The target is a nucleotidyltransferase from Actinomycetes, or possibly one domain of it. Its site combines a short helix, several strands and their neighboring loops, offering nonpolar side chains alongside backbone groups and acidic residues. The binder is a nanobody, and both chains are numbered sequentially.

Target sequence: MRATIDGTVIAEAPENDLVKIEGNWYFPPAAVTDGALSQSPTAYTCPWKGAAQYFDVVTPSGTRKDGAWSYPDLKPSAVERVGRDFAGYVAFSPGVTVGD

Starting nanobody: QVQLVESGGGSVQAGGSLRLSCAASGNTALIFIMGWFRQGPGKEREGVASISLTDGSTYYTDSVKGRFTISQDNAKNTIYLQMNSLKPEDTAMYFCAGRSYSSSLLVTAETFDYWGRGTQVTVSS

In silico complex, binder last:
Amino acid sequence: MRATIDGTVIAEAPENDLVKIEGNWYFPPAAVTDGALSQSPTAYTCPWKGAAQYFDVVTPSGTRKDGAWSYPDLKPSAVERVGRDFAGYVAFSPGVTVGD
Amino acid sequence: QVQLVESGGGSVQAGGSLRLSCAASGNTALIFIMGWFRQGPGKEREGVASISLTDGSTYYTDSVKGRFTISQDNAKNTIYLQMNSLKPEDTAMYFCAGRSYSSSLLVTAETFDYWGRGTQVTVSS
């Protein structure tokens, strides 16, 4: 599984290492390409996952504001609901293509 | 991929001071907690101190409170451990560690994702 934007691979991992939640693929943080993300001050709190951290996606062709997010302070109840611990895993906005 | 590189270890007499540094590189935007662990001769690795890169909150194990101070730079890519009033019992290999989530400041090794190679601290009497 690869996350790609403007011809640049920004994350890659075997599908079994990913978690799919509400239609979004979540990549382990180790799978994210070095330098692909920069922290964004955009705030959002999901009622059941907790506070999100947003990131700008940085590529040689430019920067996409808020193109990715994670839940670094994931609620324990979210782990139970999903059946996997995905704290700190990274998901991407629709402008990023996720596929094989 | 995060790389952690420790420096500042060495030999010092009891009562002396040392300052350890840990420089992080790679996907540092995904690190939310950094900390220090140590492993003395014949002992299990133990947590020493941690810091939240989000809000600057700190934690210290009881044996180092008041003697050691963990801090971070403005870019949050480097943390420090200022070690004062060193004792022979502080002799250990000191490891920098990083965590990709922020739910606790407690220094439990199983919860840390990234590790440095360590730097030796030797305190002679």
């Amino acid at each position: 599984m690869r996350a790609t934007i403007d011809g640049t691979v920004i994350a890659e991992a075997p599908e079994n290492d990913l978690v799919k939640i509400e239609g979004n693929w979540y990549f382990p943080p180790a799978a994210v390409t070095d330098g692909a993300l920069s922290q964004s001050p955009t705030a959002y709190t999901c009622p059941w996952k907790g506070a999100a951290q947003y990131f700008d996606v940085v590529t040689p062709s430019g920067t996409r504001k808020d193109g990715a997010w994670s839940y670094p302070d994931l609620k324990p109840s979210a782990v139970e609901r999903v059946g996997r611990d995905f704290a700190g895993y990274v998901a991407f906005s629709p402008g990023v293509t996720v596929g094989d | 991929q995060v790389q952690l590189v420790e420096s500042g270890g060495g030999s010092v007499q009891a009562g002396g001071s040392l300052r350890l540094s840990c420089a992080a590189s790679g996907n540092t935007a995904l690190i939310f907690i950094m900390g220090w662990f140590r492993q003395g001769p014949g002992k299990e690795r133990e947590g020493v101190a941690s810091i939240s890169l989000t809000d600057g909150s700190t934690y210290y194990t009881d044996s180092v409170k008041g003697r050691f101070t963990i801090s971070q730079d403005n870019a949050k890519n480097t943390i420090y451990l200022q070690m004062n009033s060193l004792k022979p019992e502080d002799t250990a290999m000191y490891f920098c560690a990083g965590r990709s989530y922020s739910s606790s400041l407690l220094v439990t090794a199983e919860t840390f994702d990234y590790w440095g190679r360590g730097t030796q601290v030797t305190v002679s009497s």

All structures and binding effects here are computed, not measured. Each step makes replacements in the parent, the best nanobody so far, and is judged against it.

Phenylalanine 32 to arginine, tyrosine 101 to aspartate and tyrosine 114 to glutamine are predicted together to weaken binding. In the parent, Phe32 of CDR1 rests on the target's Gln53 and Pro72, Tyr101 of CDR3 on its Pro72 and Ala87, and Tyr114 grazes its Pro29 and Ala30. The variant has no reliable pose. Aromatic rings pair well with proline, so losing them may matter, though no single replacement can be blamed.

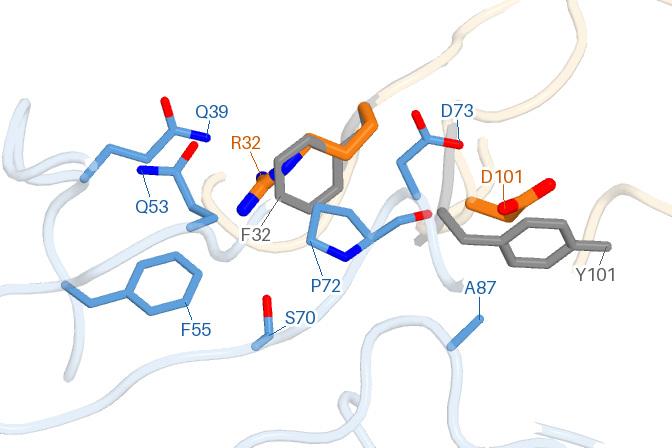
Phenylalanine 32 to arginine and tyrosine 101 to aspartate, overlaid on the parent's pose near Gln53, Pro72 and Ala87, with old side chains gray, new ones orange and target residues blue. Throughout, dashed lines are the polar contacts of just the one model drawn; some don't hold up in repeat predictions, and the text doesn't count them.

Alanine 29 to tryptophan with serine 102 to glycine receives an unfavorable prediction. The parent's Ala29 packs against the target's Phe55 and hydrogen-bonds through its backbone to Gln39, while Ser102 pairs backbone to backbone with the target's Pro72. No dependable pose emerges. Tryptophan may crowd the site, or glycine may loosen CDR3.

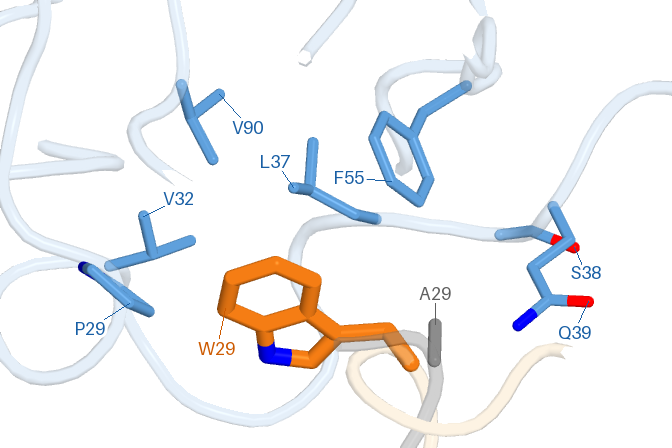
Alanine 29 to tryptophan, near the target's Leu37, Gln39 and Phe55.

For alanine 29 to phenylalanine with aspartate 55 to glycine, the computed effect is unfavorable. Placement is again uncertain. The binder's Asp55, in CDR2, has no lasting contact to lose, so suspicion falls on a second large ring where alanine fitted against the target's Phe55.

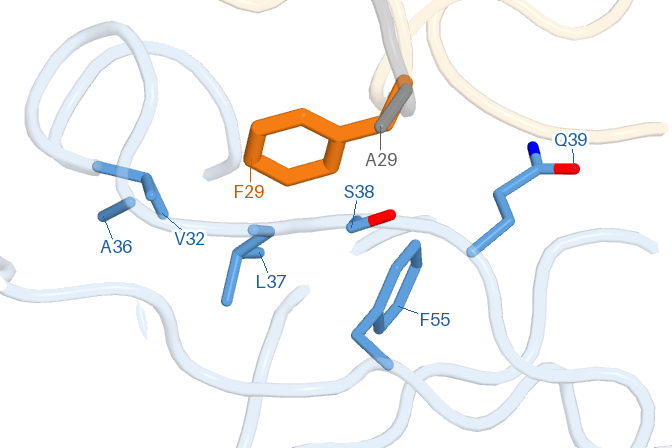
Alanine 29 to phenylalanine, overlaid on the parent's pose near the target's Gln39 and Phe55.

With glycine 26 to lysine and tyrosine 101 to leucine in place, predicted binding is about the same as the parent's. Lysine, like glycine, only brushes the target's Asp34. Leucine keeps the contact with Ala87 but gives up Pro72. The binder's Gln1, Ser25 and Tyr114 gain hydrogen bonds, while its Asn27 loses one to the target's Val32. These changes may offset one another, and the parent stays.

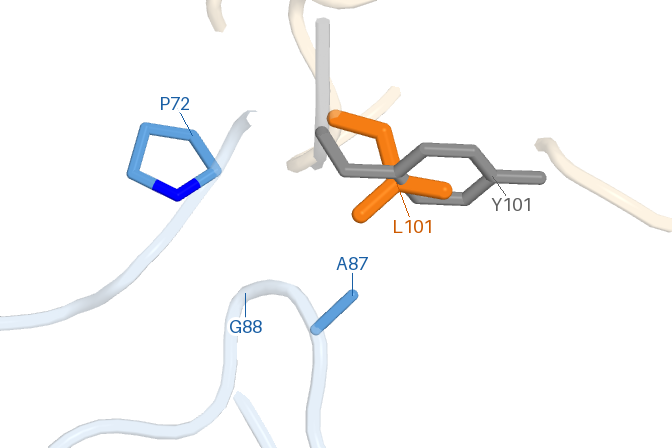
Tyrosine 101 to leucine, near the target's Pro72 and Ala87.

If serine 100 to asparagine and serine 102 to arginine are made, the binder is expected to bind better. Asn100 lies against the target's Pro29, as serine did. Arg102 preserves the backbone bond to Pro72, packs along Pro72 and Asp73, and forms a salt bridge with Asp73. This charge pairing is the likeliest source of the gain, although it is not tested alone. Both replacements enter the parent.

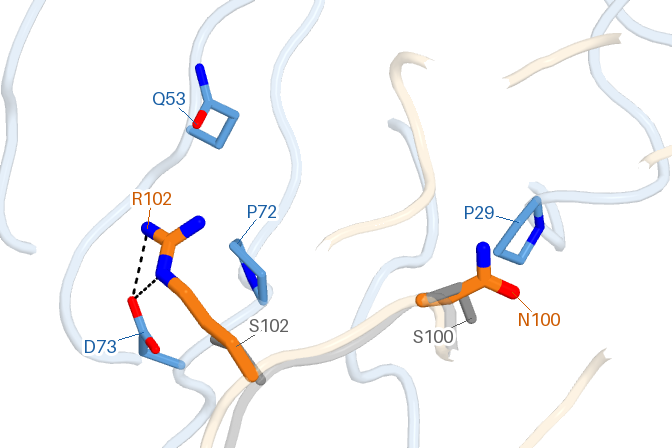
Serine 102 to arginine and serine 100 to asparagine, near the target's Pro29, Pro72 and Asp73.

Glycine 26 to tyrosine, leucine 30 to isoleucine and serine 103 to asparagine are together computed to be strongly unfavorable. The parent's Gly26 and Ser103 are peripheral, but Leu30 nestles among the target's Pro29, Val32, Leu37, Phe55 and Val90. The variant cannot be placed reliably. Isoleucine branches closer to the backbone and may fit this hydrophobic cluster poorly.

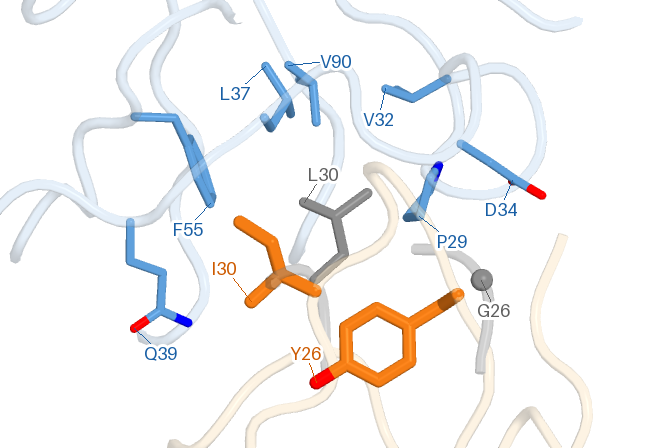
Leucine 30 to isoleucine and glycine 26 to tyrosine, overlaid on the parent's pose near the target's Val32, Asp34, Leu37 and Phe55.

The predicted effect of arginine 102 to tyrosine with serine 103 to asparagine is a large loss, with no trustworthy pose. Tyrosine cannot supply the positive charge that pairs with the target's Asp73. However, Asn103, replacing a serine that skims the target's Pro72, also appears in the preceding step and may share responsibility.

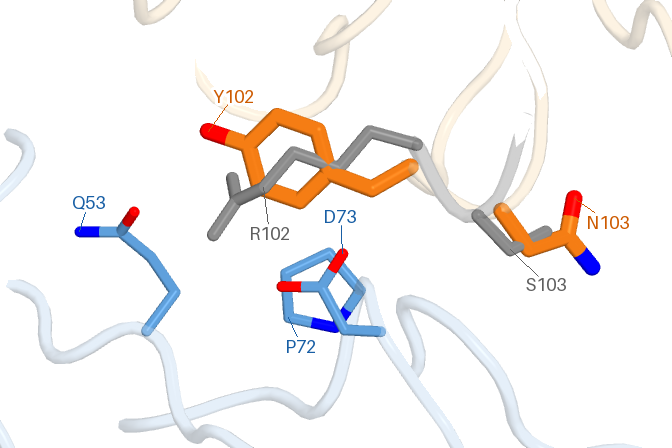
Arginine 102 to tyrosine and serine 103 to asparagine, overlaid on the parent's pose near the target's Pro72 and Asp73.

With asparagine 27 to serine, modelled binding is essentially unchanged. In CDR1, asparagine hydrogen-bonds to the target's Asp34 and to the backbone of Val32 and Gly35. The shorter serine keeps the first two bonds but loses the third and the packing on Asp34, while the binder's Ala29 gains contact with the target's Leu37. A small polar group seems sufficient, and the parent retains asparagine.

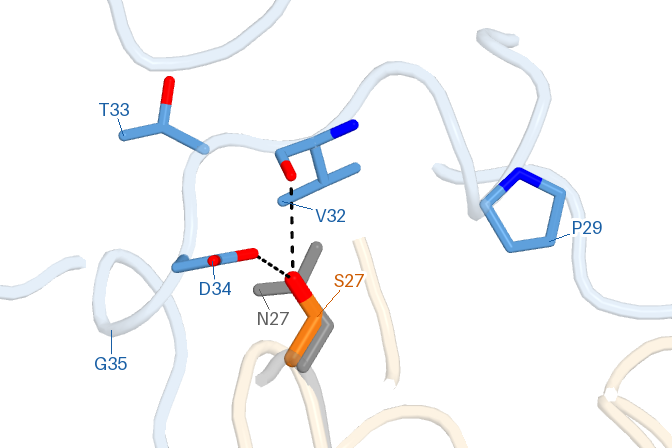
Asparagine 27 to serine, near the target's Val32, Asp34 and Gly35.

If threonine 54 to asparagine is made, binding is predicted to improve. This CDR2 threonine has no persistent contact, whereas asparagine just reaches the target's Gln39 and Gln53. An amide is compatible with glutamines, but so light a touch hardly explains the gain. Asn54 is carried forward.

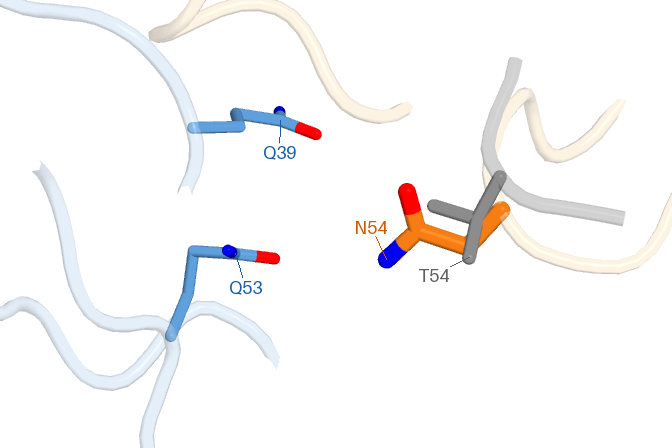
Threonine 54 to asparagine, near the target's Gln39 and Gln53.

The prediction for phenylalanine 32 to valine, asparagine 100 to aspartate and tyrosine 101 to arginine is strongly unfavorable. No firm pose is found. Both rings that cover the target's Pro72 are removed, and a negative charge is introduced beside its nonpolar Pro29. Any of these could be costly.

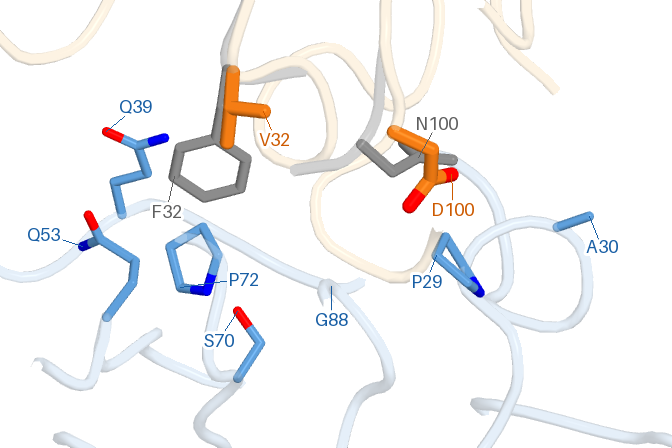
Phenylalanine 32 to valine and asparagine 100 to aspartate, overlaid on the parent's pose near the target's Pro29, Gln53 and Pro72.

Leucine 30 to glycine has a severely unfavorable computed effect. It removes the side chain that fills the target's hydrophobic cluster, and the pose becomes uncertain. Because this replacement stands alone, it shows directly that the predicted interface depends on the binder's Leu30.

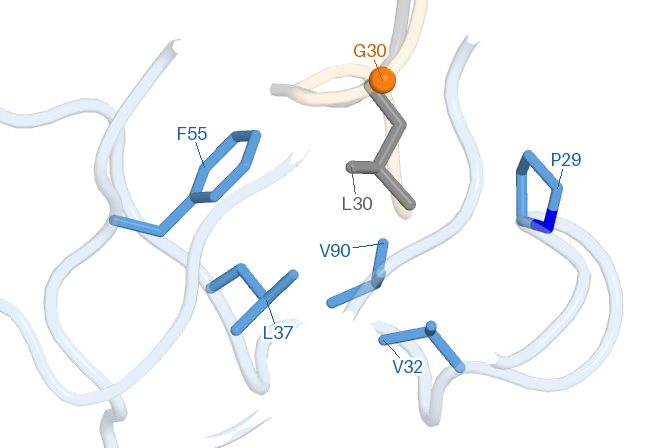
Leucine 30 to glycine, overlaid on the parent's pose near the target's Pro29, Val32, Leu37, Phe55 and Val90.

With isoleucine 33 to valine, aspartate 55 to glycine and valine 107 to glycine, predicted binding is stronger than the parent's. None of these positions, one in each CDR, holds a steady contact before or after, so contacts do not explain the result. All three are kept. Gly55 is evidently tolerated here, which points further toward Phe29 as the problem in their earlier pairing.

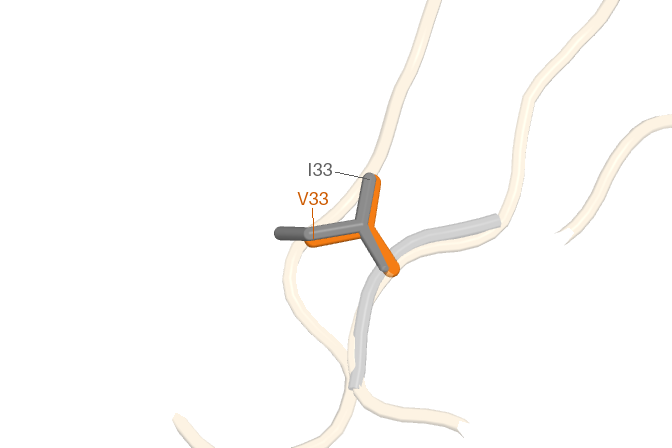
Isoleucine 33 to valine, with no target residue close enough to be drawn.

If leucine 30 to serine and phenylalanine 32 to isoleucine are made, the binder is expected to bind far worse. It has no convincing placement. Serine is small and polar for the cluster around the target's Leu37 and Phe55, and isoleucine lacks the flat face that met its Gln53 and Pro72.

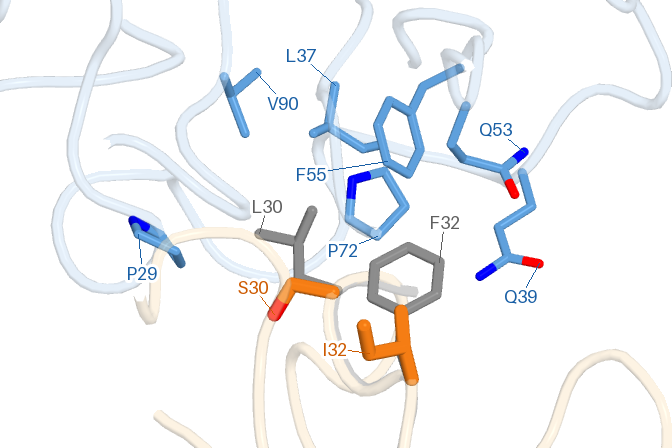
Phenylalanine 32 to isoleucine and leucine 30 to serine, overlaid on the parent's pose near the target's Leu37, Gln53, Phe55 and Pro72.

Glycine 26 to histidine, leucine 30 to valine and asparagine 100 to leucine are jointly predicted to be very unfavorable, and yield no settled pose. Valine is hydrophobic but may be too short to fill leucine's place. The replacements beside the target's Asp34 and Pro29 could also contribute.

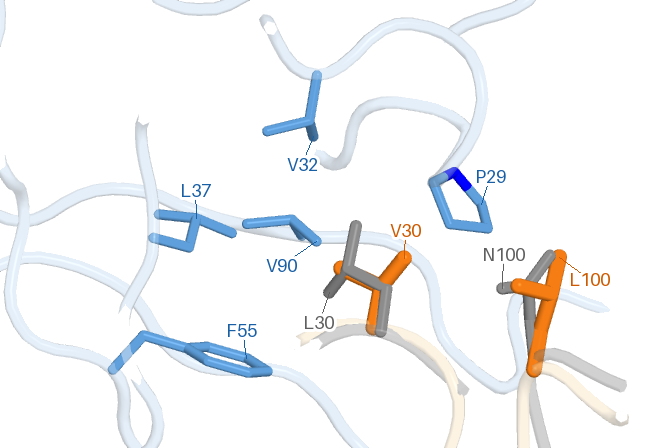
Leucine 30 to valine and asparagine 100 to leucine, near the target's Pro29, Leu37 and Phe55.

For leucine 30 to phenylalanine, the computed effect is a large loss. Even a bigger hydrophobic side chain gives no reliable pose. Taken with the other replacements at this position, it suggests that the target's cluster selects for size and shape as well as nonpolar character.

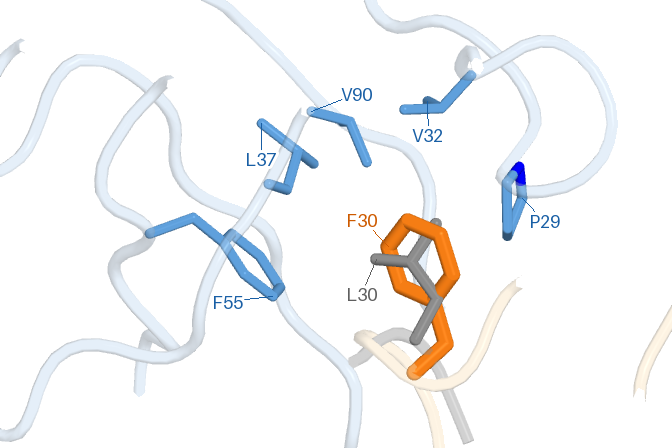
Leucine 30 to phenylalanine, near the target's Val32, Leu37, Phe55 and Val90.

With valine 33 to isoleucine, asparagine 100 to histidine and arginine 102 to serine, predicted binding is much weaker than the parent's. The pose is unresolved. Ile33 and Ser102 restore starting residues, forfeiting the salt bridge to the target's Asp73, while histidine puts a ring beside its Pro29. Their effects cannot be separated.

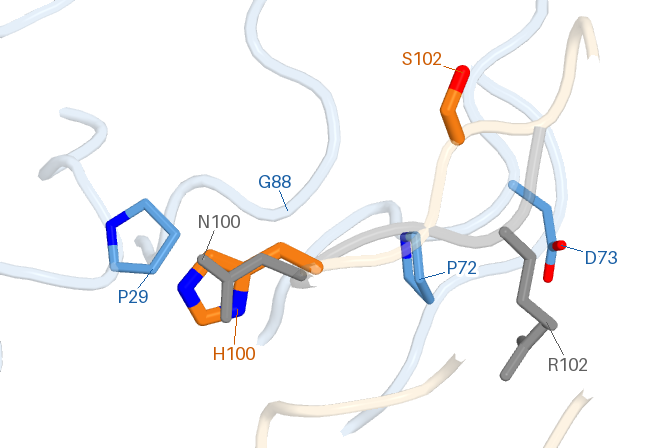
Arginine 102 to serine and asparagine 100 to histidine, overlaid on the parent's pose near the target's Pro29, Pro72 and Asp73.

If tyrosine 114 to leucine is made, the binder is predicted to bind better. This CDR3 tyrosine only skims the target's Pro29, and leucine makes no lasting contact, so the contacts leave the gain unexplained. Leu114 is retained.

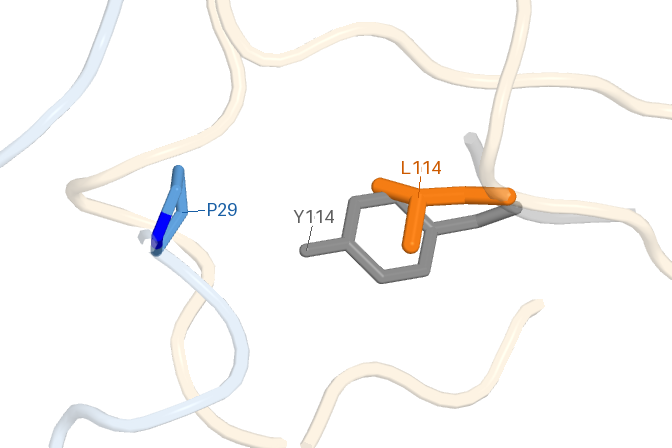
Tyrosine 114 to leucine, near the target's Pro29.

The best design overall carries Val33, Asn54, Gly55, Asn100, Arg102, Gly107 and Leu114. It is predicted to bind far better than the starting nanobody, although its modelled interface is only moderately certain.

Final nanobody: QVQLVESGGGSVQAGGSLRLSCAASGNTALIFVMGWFRQGPGKEREGVASISLNGGSTYYTDSVKGRFTISQDNAKNTIYLQMNSLKPEDTAMYFCAGRNYRSSLLGTAETFDLWGRGTQVTVSS

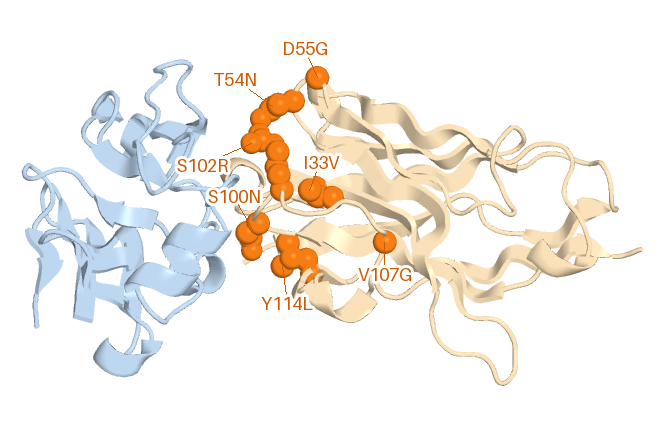
The final complex, with the target pale blue, the binder pale orange and side chains that differ from the start shown as orange spheres.

The predictions favor a binder that seats leucine 30 among the target's Pro29, Val32, Leu37, Phe55 and Val90. Around this anchor, they favor a small residue at 29 against the target's Phe55, and asparagine or serine at 27 to hydrogen-bond with its Asp34 loop. The target's Pro72 is best served by phenylalanine at 32 and a backbone bond from 102, where arginine also pairs with Asp73. Position 101 accepts tyrosine or, in one combination, leucine against the target's Ala87, and position 100 suits a small, neutral polar residue. The changes to avoid are substitution of the binder's Leu30 and, on the evidence of combined replacements, large rings at 29, loss of the ring at 32, charge at 100 or 101, and removal of Arg102.